# Designing a minibinder against an ABC transporter auxiliary lipoprotein

The target is an alphaproteobacterial protein containing an ABC-type transport auxiliary lipoprotein component domain.

Target sequence: MFYYLLILQKLIITYIKNLEISGLKNDKKLKNIFNQTLRSIFSSNSLKILDEKDDNYSDIKKYSSLKINFSFDIIENERVNIRVIWEIFNEKNQLIGSIKQENIIKKSVIQYVWKEISTKIIEMSLTELNMILNL

Starting binder, 75 residues: MEEEKVKHFEFKAKEVELAEDVTEGNEEKAKELVREFFFIQLPYFRARRLLGGRGRRRLRRLYRRRIRRLLRRYR

Predicted complex (target, then binder):
Amino acid sequence: MFYYLLILQKLIITYIKNLEISGLKNDKKLKNIFNQTLRSIFSSNSLKILDEKDDNYSDIKKYSSLKINFSFDIIENERVNIRVIWEIFNEKNQLIGSIKQENIIKKSVIQYVWKEISTKIIEMSLTELNMILNL
Amino acid sequence: MEEEKVKHFEFKAKEVELAEDVTEGNEEKAKELVREFFFIQLPYFRARRLLGGRGRRRLRRLYRRRIRRLLRRYR
């Protein structure tokens, strides 16, 4: 009995359509790394990002949309403030929440540690995402 | 129908001048240091939201101790 309930609870998935990632200045490598990291972490947290090519894309009627904007502000001593703004919308395209993050790091190491920074950005937002999505 | 309240969250995670000064351009040490900072920072920020006054001050002291300990290992 409880074994089947635990399995069913693990299969409850919240869907994200219309993922938009902007502000990475056409840096394909940074965008690809962040996107891959995002999908991996979301999958481990019962969040599924649907693409238009997915078989069930049109069947999912209850979903959220997600916009993530990066800005890189250079400050003194060759440091960068990485600002990340998350905007979450319901299926009626109404804004239901936002998250703002700032991370300061030396410019020269961003390329080295982008995967780790991406992981931090995403993992630190999961609690707020769950609160916005009422999970 | 009913307008759902918009929830706004803001937090600032300030990396101590991490990787280059401590690791001197060593890519793998920079990655390791960022991961170790993250391991300390994530539980701290999550727990801090659940605590008030004295609990938050005690948590901050523990957090600062862990950060100082980490930085000593990279000197």

The site combines a target strand, from Ile96 to Lys106, with a helical surface extending from Ser108 to Ile132. All structures and outcomes here are computed predictions, and none has been checked by experiment. Each trial makes substitutions in the best binder so far, called the incumbent.

## Trial 1

The starting binder has no reliable placement on the target. Would changing loop valine 6 to lysine and glutamate 27 to isoleucine, in the first helix, help or hurt?

Hurt, by prediction, so the starting design stays. The variant also lacks a reliable placement, leaving no contacts to explain the result.

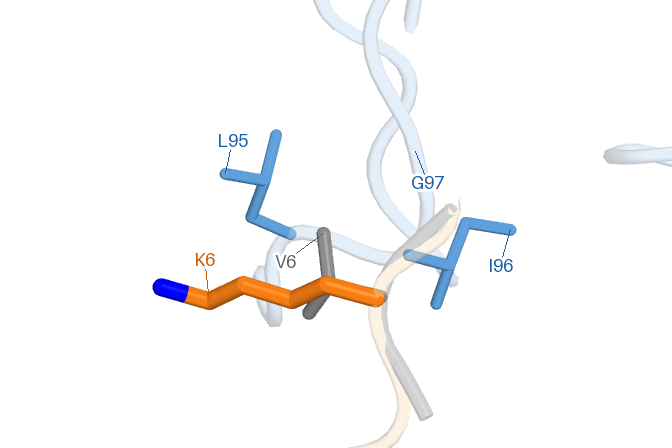
Valine 6 to lysine near target Leu95, Ile96 and Gly97, with the old side chain gray, the new one orange and target residues blue. Dashes in these pictures mark polar contacts in a single prediction; the text follows the consensus of the predictions, so the two can differ.

## Trial 2

With no contacts yet to go on, should phenylalanine 11 to tyrosine, in the binder's strand, plus glutamate 27 to isoleucine be avoided?

No, predicted binding improves, and both are kept. Tyr11 pairs its backbone with target Lys100 and Glu102 and hydrogen-bonds to target Glu128, while Ile27 rests against target Tyr112. Strand pairing and hydrophobic packing may together settle the binder in place.

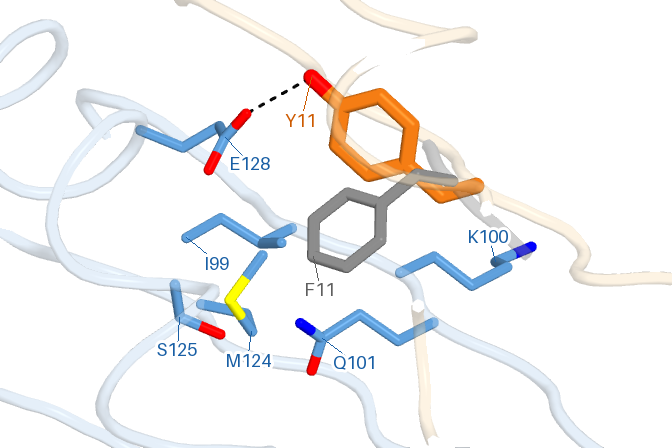
Phenylalanine 11 to tyrosine near target Lys100, Gln101, Met124 and Glu128.

## Trial 3

In the binder's loop, Leu18 packs against target Val109 and Glu24 grazes target Tyr112. A quick check on leucine 18 to lysine with glutamate 24 to aspartate: gain, loss, or wash?

A large predicted loss, and neither is kept. The binder no longer docks convincingly. Putting a charge against hydrophobic valine is a plausible cause, though the shorter aspartate may contribute.

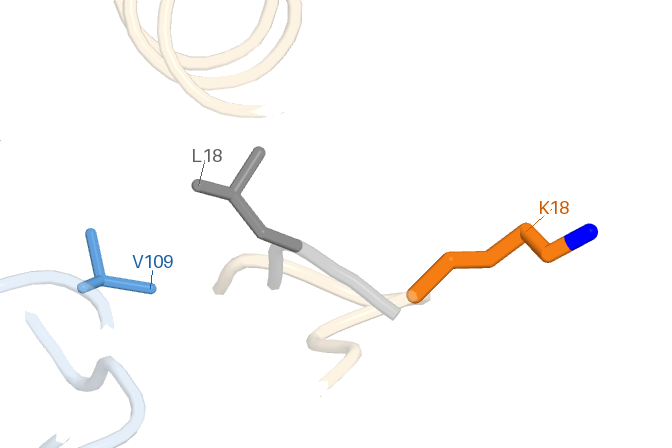
Leucine 18 to lysine beside target Val109.

## Trial 4

Phe39, in the binder's first helix, touches target Gln101, Asn103, Lys120, Ile121 and Met124. Is predicted binding better after phenylalanine 39 to aspartate, or not?

Far better, and this becomes the incumbent. Asp39 forms a salt bridge with target Lys120, which apparently suits an opposite charge better than a bulky ring. Contacts shift elsewhere too: binder Tyr11 gains packing against target Gln101 and Met124, and binder Lys14 bridges to target Glu102, although binder Arg35 loses its bridge to target Glu116.

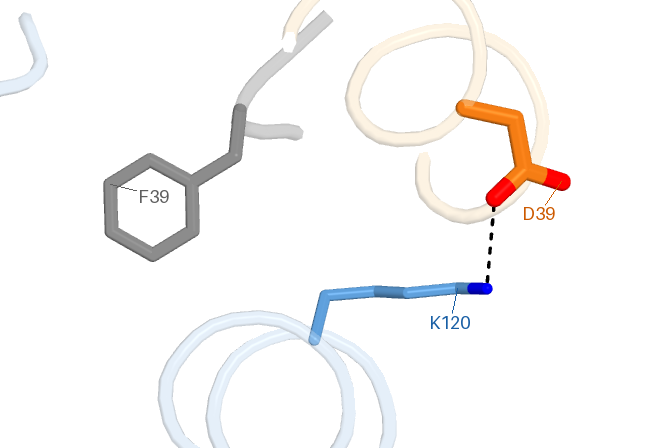
Phenylalanine 39 to aspartate beside target Lys120, with the old binder overlaid on the new pose.

## Trial 5

Binder Arg35 and Phe38 both lean on target Lys120, and Phe38 also meets target Asn103. Is the variant with arginine 35 to asparagine and phenylalanine 38 to tryptophan a stronger binder than the incumbent?

No, it is modelled as much weaker and is dropped. Those contacts persist and Trp38 adds target Met124, but binder Lys14 loses its salt bridge and binder Leu18 its backbone bond to target Ile104. The larger ring may push the loop out of position.

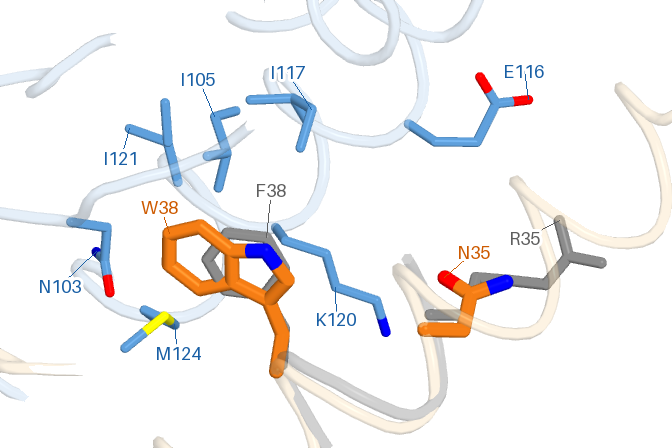
Phenylalanine 38 to tryptophan and arginine 35 to asparagine near target Asn103, Lys120 and Met124.

## Trial 6

Binder Thr23 brushes target Tyr112, and binder Glu24 now lies against it. Would threonine 23 to valine with glutamate 24 to leucine help or hurt?

Hurt badly, in the prediction, so the incumbent stands. No dependable complex emerges. Hydrophobic groups might seem suited to a tyrosine neighbor, but this loop may need polar residues to hold its shape.

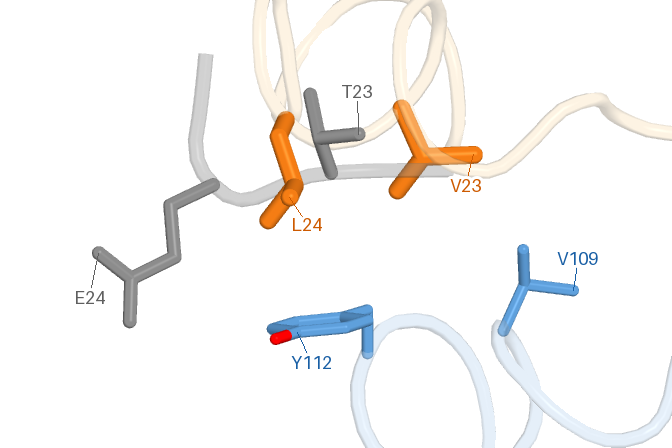
Threonine 23 to valine and glutamate 24 to leucine near target Val109 and Tyr112.

## Trial 7

Ala13, just past the binder's strand, shares a backbone hydrogen bond with target Glu102, while binder Arg35 touches target Lys120. Should alanine 13 to arginine with arginine 35 to tryptophan be avoided?

Yes, expected binding drops sharply, and both are discarded. The binder's placement becomes uncertain. Arginine may crowd the paired strands, or tryptophan may fit poorly between the helices.

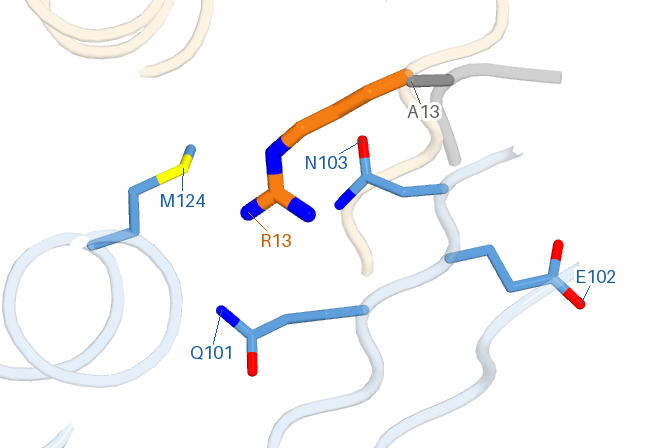
Alanine 13 to arginine near target Gln101, Glu102 and Asn103.

## Trial 8

Binder Tyr11 and Ala13 both pair with the target strand, and Tyr11 also hydrogen-bonds to target Glu128. Tyrosine 11 to phenylalanine with alanine 13 to glycine: gain, loss, or wash?

A heavy computed loss, leaving the incumbent in place. No reliable binding mode remains. Glycine's flexibility could loosen the backbone pairing, though this trial alone cannot separate that from the missing hydroxyl.

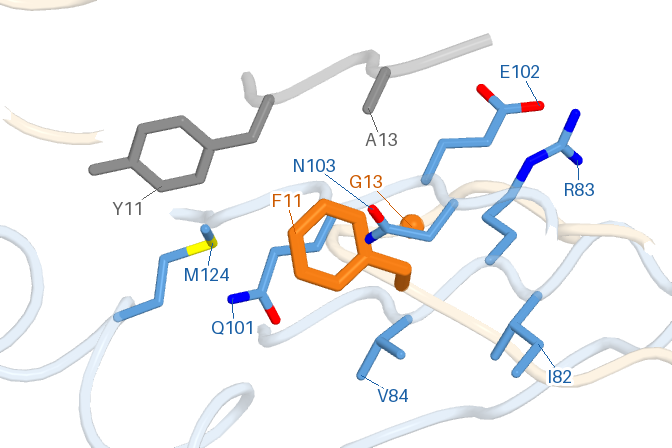
Tyrosine 11 to phenylalanine and alanine 13 to glycine, overlaid on the earlier pose near target Gln101, Glu102 and Met124.

## Trial 9

Binder Val22 nestles among target Ser108, Val109 and Tyr112, its backbone bonding to the serine, while binder Ala30 skims target Val113. Is binding better after valine 22 to isoleucine and alanine 30 to threonine, or not?

It is predicted to be worse, so neither stays. Thr30 packs against target Val109 and Val113, but Ile22 loses target Ser108, and binder Glu24 and Ile27 leave target Tyr112. The added bulk probably displaces a closely fitted loop.

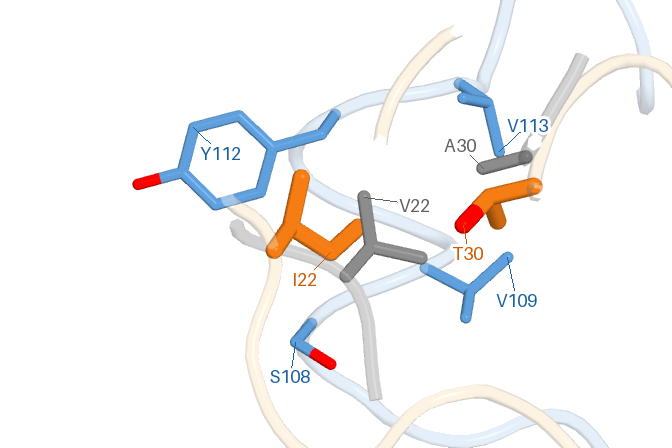
Valine 22 to isoleucine and alanine 30 to threonine near target Ser108, Val109, Tyr112 and Val113.

## Trial 10

His8, in the binder's strand, hydrogen-bonds to target Ser98, while Tyr74, in its second helix, makes no lasting contact. Does histidine 8 to aspartate with tyrosine 74 to phenylalanine give a stronger binder than the incumbent?

Yes, stronger by prediction, and both carry forward. Asp8 bonds to both the side chain and backbone of target Ser98, which may secure this end of the strand. Binder Leu18 and Phe38 gain packing, and binder Glu20 gains a backbone bond. Phe74 still has no steady partner, though it could act indirectly.

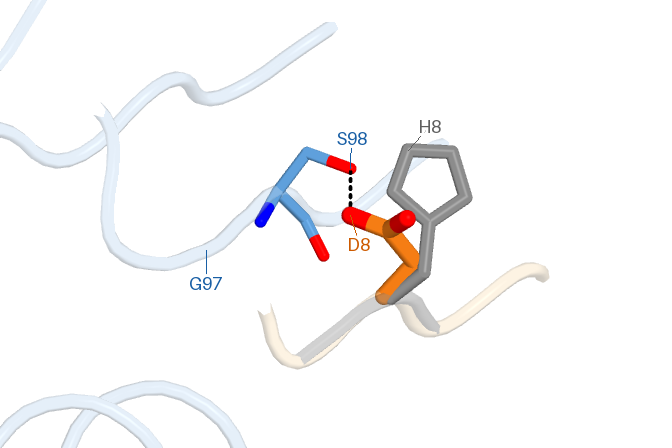
Histidine 8 to aspartate beside target Gly97 and Ser98.

## Trial 11

Binder Ala13 pairs with target Glu102, and Leu42, in the binder's first helix, sits against target Met124. Would alanine 13 to glycine with leucine 42 to glutamate help or hurt?

Hurt greatly, as modelled, and the pair is rejected. The complex loses its defined arrangement. Glycine 13 also accompanies that result in trial 8, which adds to the suspicion that flexibility here is costly.

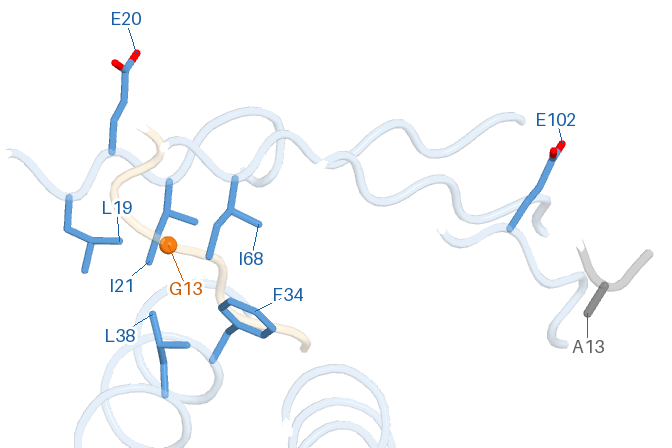
Alanine 13 to glycine, overlaid on the earlier pose, with target residues including Phe34, Ile68 and Glu102.

## Trial 12

The backbone of binder Glu20 bonds to target Ser108, and binder Leu42 still meets target Met124. Should glutamate 20 to tyrosine with leucine 42 to aspartate be avoided?

Yes, predicted binding falls steeply, so neither is adopted. With no trustworthy placement, the cause is unclear. An aromatic ring may disturb the loop, while aspartate favors helices poorly and offers methionine little packing surface.

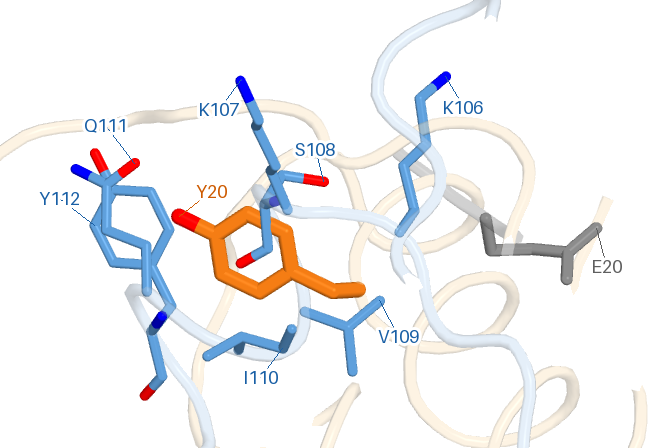
Glutamate 20 to tyrosine, overlaid on the earlier pose near target Lys106, Ser108 and Tyr112.

## Trial 13

Lys12, in the binder's strand, lies against target Glu102, as binder Leu42 does against target Met124. A quick check on lysine 12 to aspartate with leucine 42 to glutamate: gain, loss, or wash?

A predicted gain, and both join the incumbent. Glu42 keeps the methionine contact, presumably through its methylene groups, while Asp12 puts a like charge near target Glu102. These contacts do not explain the improvement. Glutamate's acceptability here does point further toward glycine as the problem in trial 11.

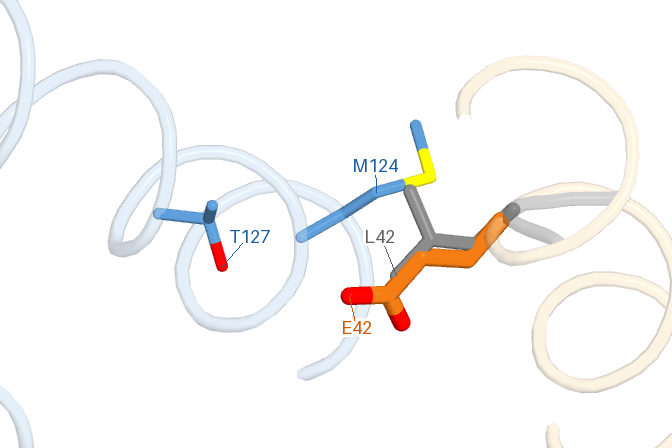
Leucine 42 to glutamate beside target Met124 and Thr127.

## Trial 14

Glu17, in the binder's loop, touches target Ile104 and forms a salt bridge with target Arg79. Is binding better after glutamate 17 to isoleucine, or not?

It is computed to be far worse, so glutamate stays. Ile17 cannot form the bridge and only grazes target Ile104, to which binder Leu18 loses its backbone bond. A new bridge from binder Lys31 to target Glu116 does not compensate. The original charge pair likely holds the loop against the target strand.

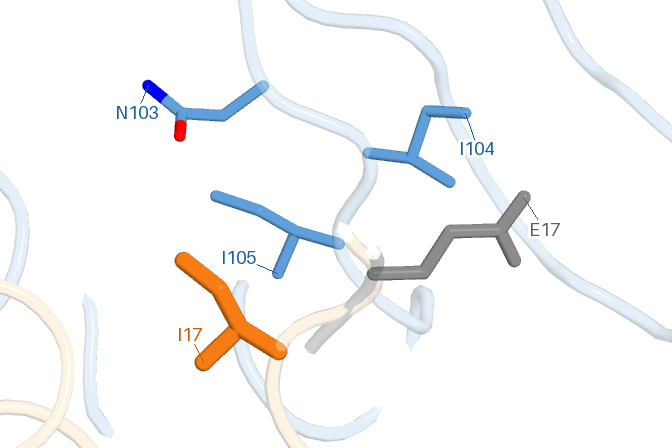
Glutamate 17 to isoleucine near target Asn103, Ile104 and Ile105, with the old binder overlaid on the new pose.

## Trial 15

Binder Ala13 and Leu18 both bond to the target strand's backbone, and Leu18 packs against target Ile105 and Val109. Is the variant with alanine 13 to threonine and leucine 18 to phenylalanine stronger than the incumbent?

No, its predicted binding is much weaker, and it is set aside. Thr13 adds hydrogen bonds to target Glu102 and Asn103, but Phe18 loses target Ile105. Binder Glu20 and Arg46 also lose bonds to target Ser108 and Met124, respectively. Either larger side chain may spoil the fit.

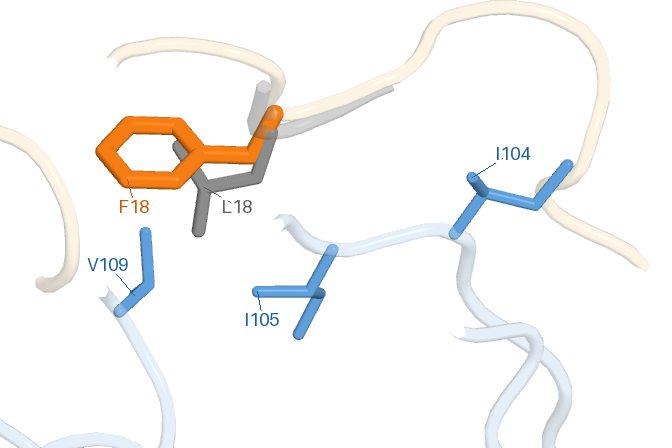
Leucine 18 to phenylalanine beside target Ile104, Ile105 and Val109.

## Trial 16

Binder Glu20 reaches target Ser108 through its backbone, and binder Glu42 rests on target Met124. Would glutamate 20 to tryptophan with glutamate 42 to tyrosine help or hurt?

Hurt severely, by prediction, so both glutamates remain. The variant finds no convincing position. As in trial 12, an aromatic at binder position 20 is suspect, but both trials also alter position 42.

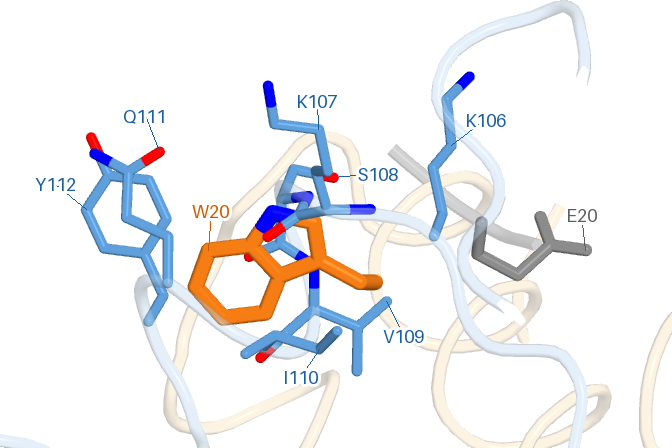
Glutamate 20 to tryptophan, overlaid on the earlier pose near target Lys106, Ser108 and Tyr112.

## Trial 17

Binder Phe9 pairs with the target strand and packs against target Glu128, Met131 and Ile132, while binder Val22 contacts target Ser108, Val109 and Tyr112. Should phenylalanine 9 to arginine with valine 22 to isoleucine be avoided?

Yes, modelled binding plunges, and the incumbent holds. No credible docking remains. Arginine probably suits the largely hydrophobic patch poorly, and isoleucine 22, also present in trial 9, may add to the cost.

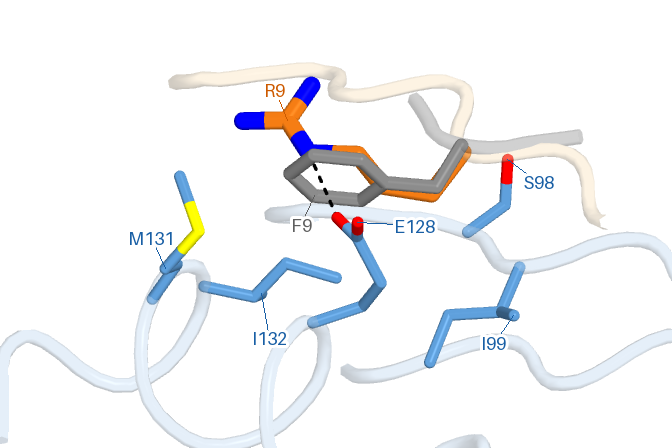
Phenylalanine 9 to arginine near target Glu128, Met131 and Ile132.

## Trial 18

Binder Asp8 hydrogen-bonds to target Ser98, and binder Glu10 hardly reaches target Lys100. Aspartate 8 to arginine with glutamate 10 to arginine: gain, loss, or wash?

A predicted wash, so neither is kept. Arg8 gives up the serine bonds, while Arg10 bridges to target Glu102 but sits near the positive charge of target Lys100. The gains and costs may roughly cancel.

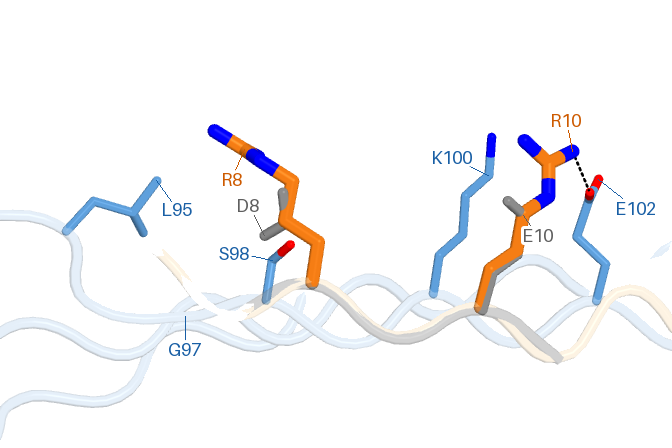
Aspartate 8 to arginine and glutamate 10 to arginine near target Ser98, Lys100 and Glu102.

## Trial 19

Binder Val6 touches target Ile96, while binder Tyr11 packs among target Ile99, Gln101, Met124 and Glu128, hydrogen-bonding to the last. Is binding better after valine 6 to lysine and tyrosine 11 to phenylalanine, or not?

Not better: predicted binding is about unchanged, and the incumbent stays. Lys6 lies along target Leu95 and Ile96. Phe11 retains the packing and backbone pairing, suggesting that the hydroxyl is dispensable in this setting, unless the lysine offsets its loss.

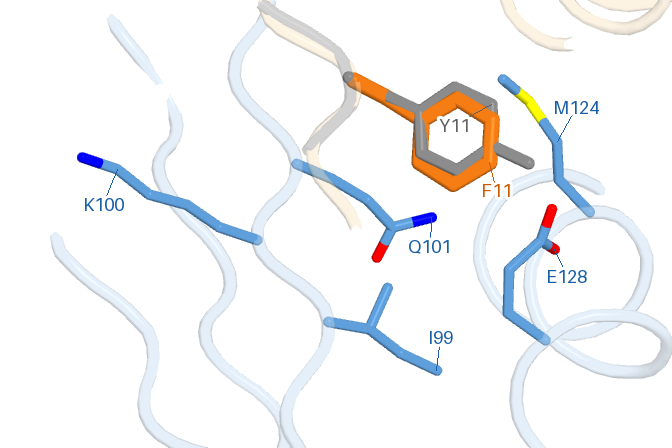
Tyrosine 11 to phenylalanine among target Ile99, Gln101, Met124 and Glu128.

## The best design and what the target favors

The best design comes from trial 13: MEEEKVKDFEYDAKEVELAEDVTEGNIEKAKELVREFFDIQEPYFRARRLLGGRGRRRLRRLYRRRIRRLLRRFR

It differs from the start by Asp8, Tyr11, Asp12, Ile27, Asp39, Glu42 and Phe74. Its interface is confidently modelled, and its predicted binding is far better.

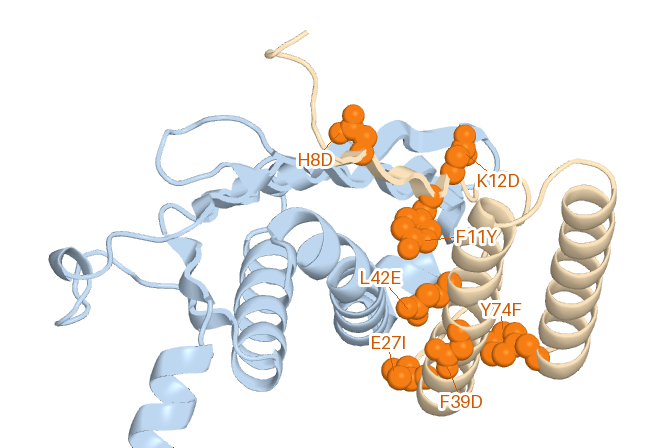
The final complex, with the target pale blue, the binder pale orange and side chains that differ from the start as orange spheres.

The predictions favor a binder whose backbone, at positions 7, 9, 11, 13 and 18, pairs with the target strand from Ser98 to Lys106. Aromatic rings at binder positions 9 and 11 cover the adjoining helix around target Met124, Glu128 and Ile132. Aliphatic side chains, as in binder Leu18, Val22 and Ile27, suit the patch formed by target Ile105, Val109 and Tyr112.

The clearest side-chain preferences, each isolated by a single substitution, are for acids at binder positions 17 and 39, facing target Arg79 and Lys120. Along the binder's first helix, Phe38 and Glu42 meet target Met124, and Arg46 and Arg49 pair with target Glu128, though these two arginines are never varied.

The predictions argue against hydrophobic replacements for the acids at 17 and 39. Less certainly, because the evidence comes from paired substitutions, they disfavor glycine or larger residues in place of binder Ala13, positive charge at 9 or 18, aromatics at 18 or 20, extra bulk at 22 or 38, and a hydrophobic pair at 23 and 24. Overall, they favor keeping the strand and loop seated over adding local contacts that displace them.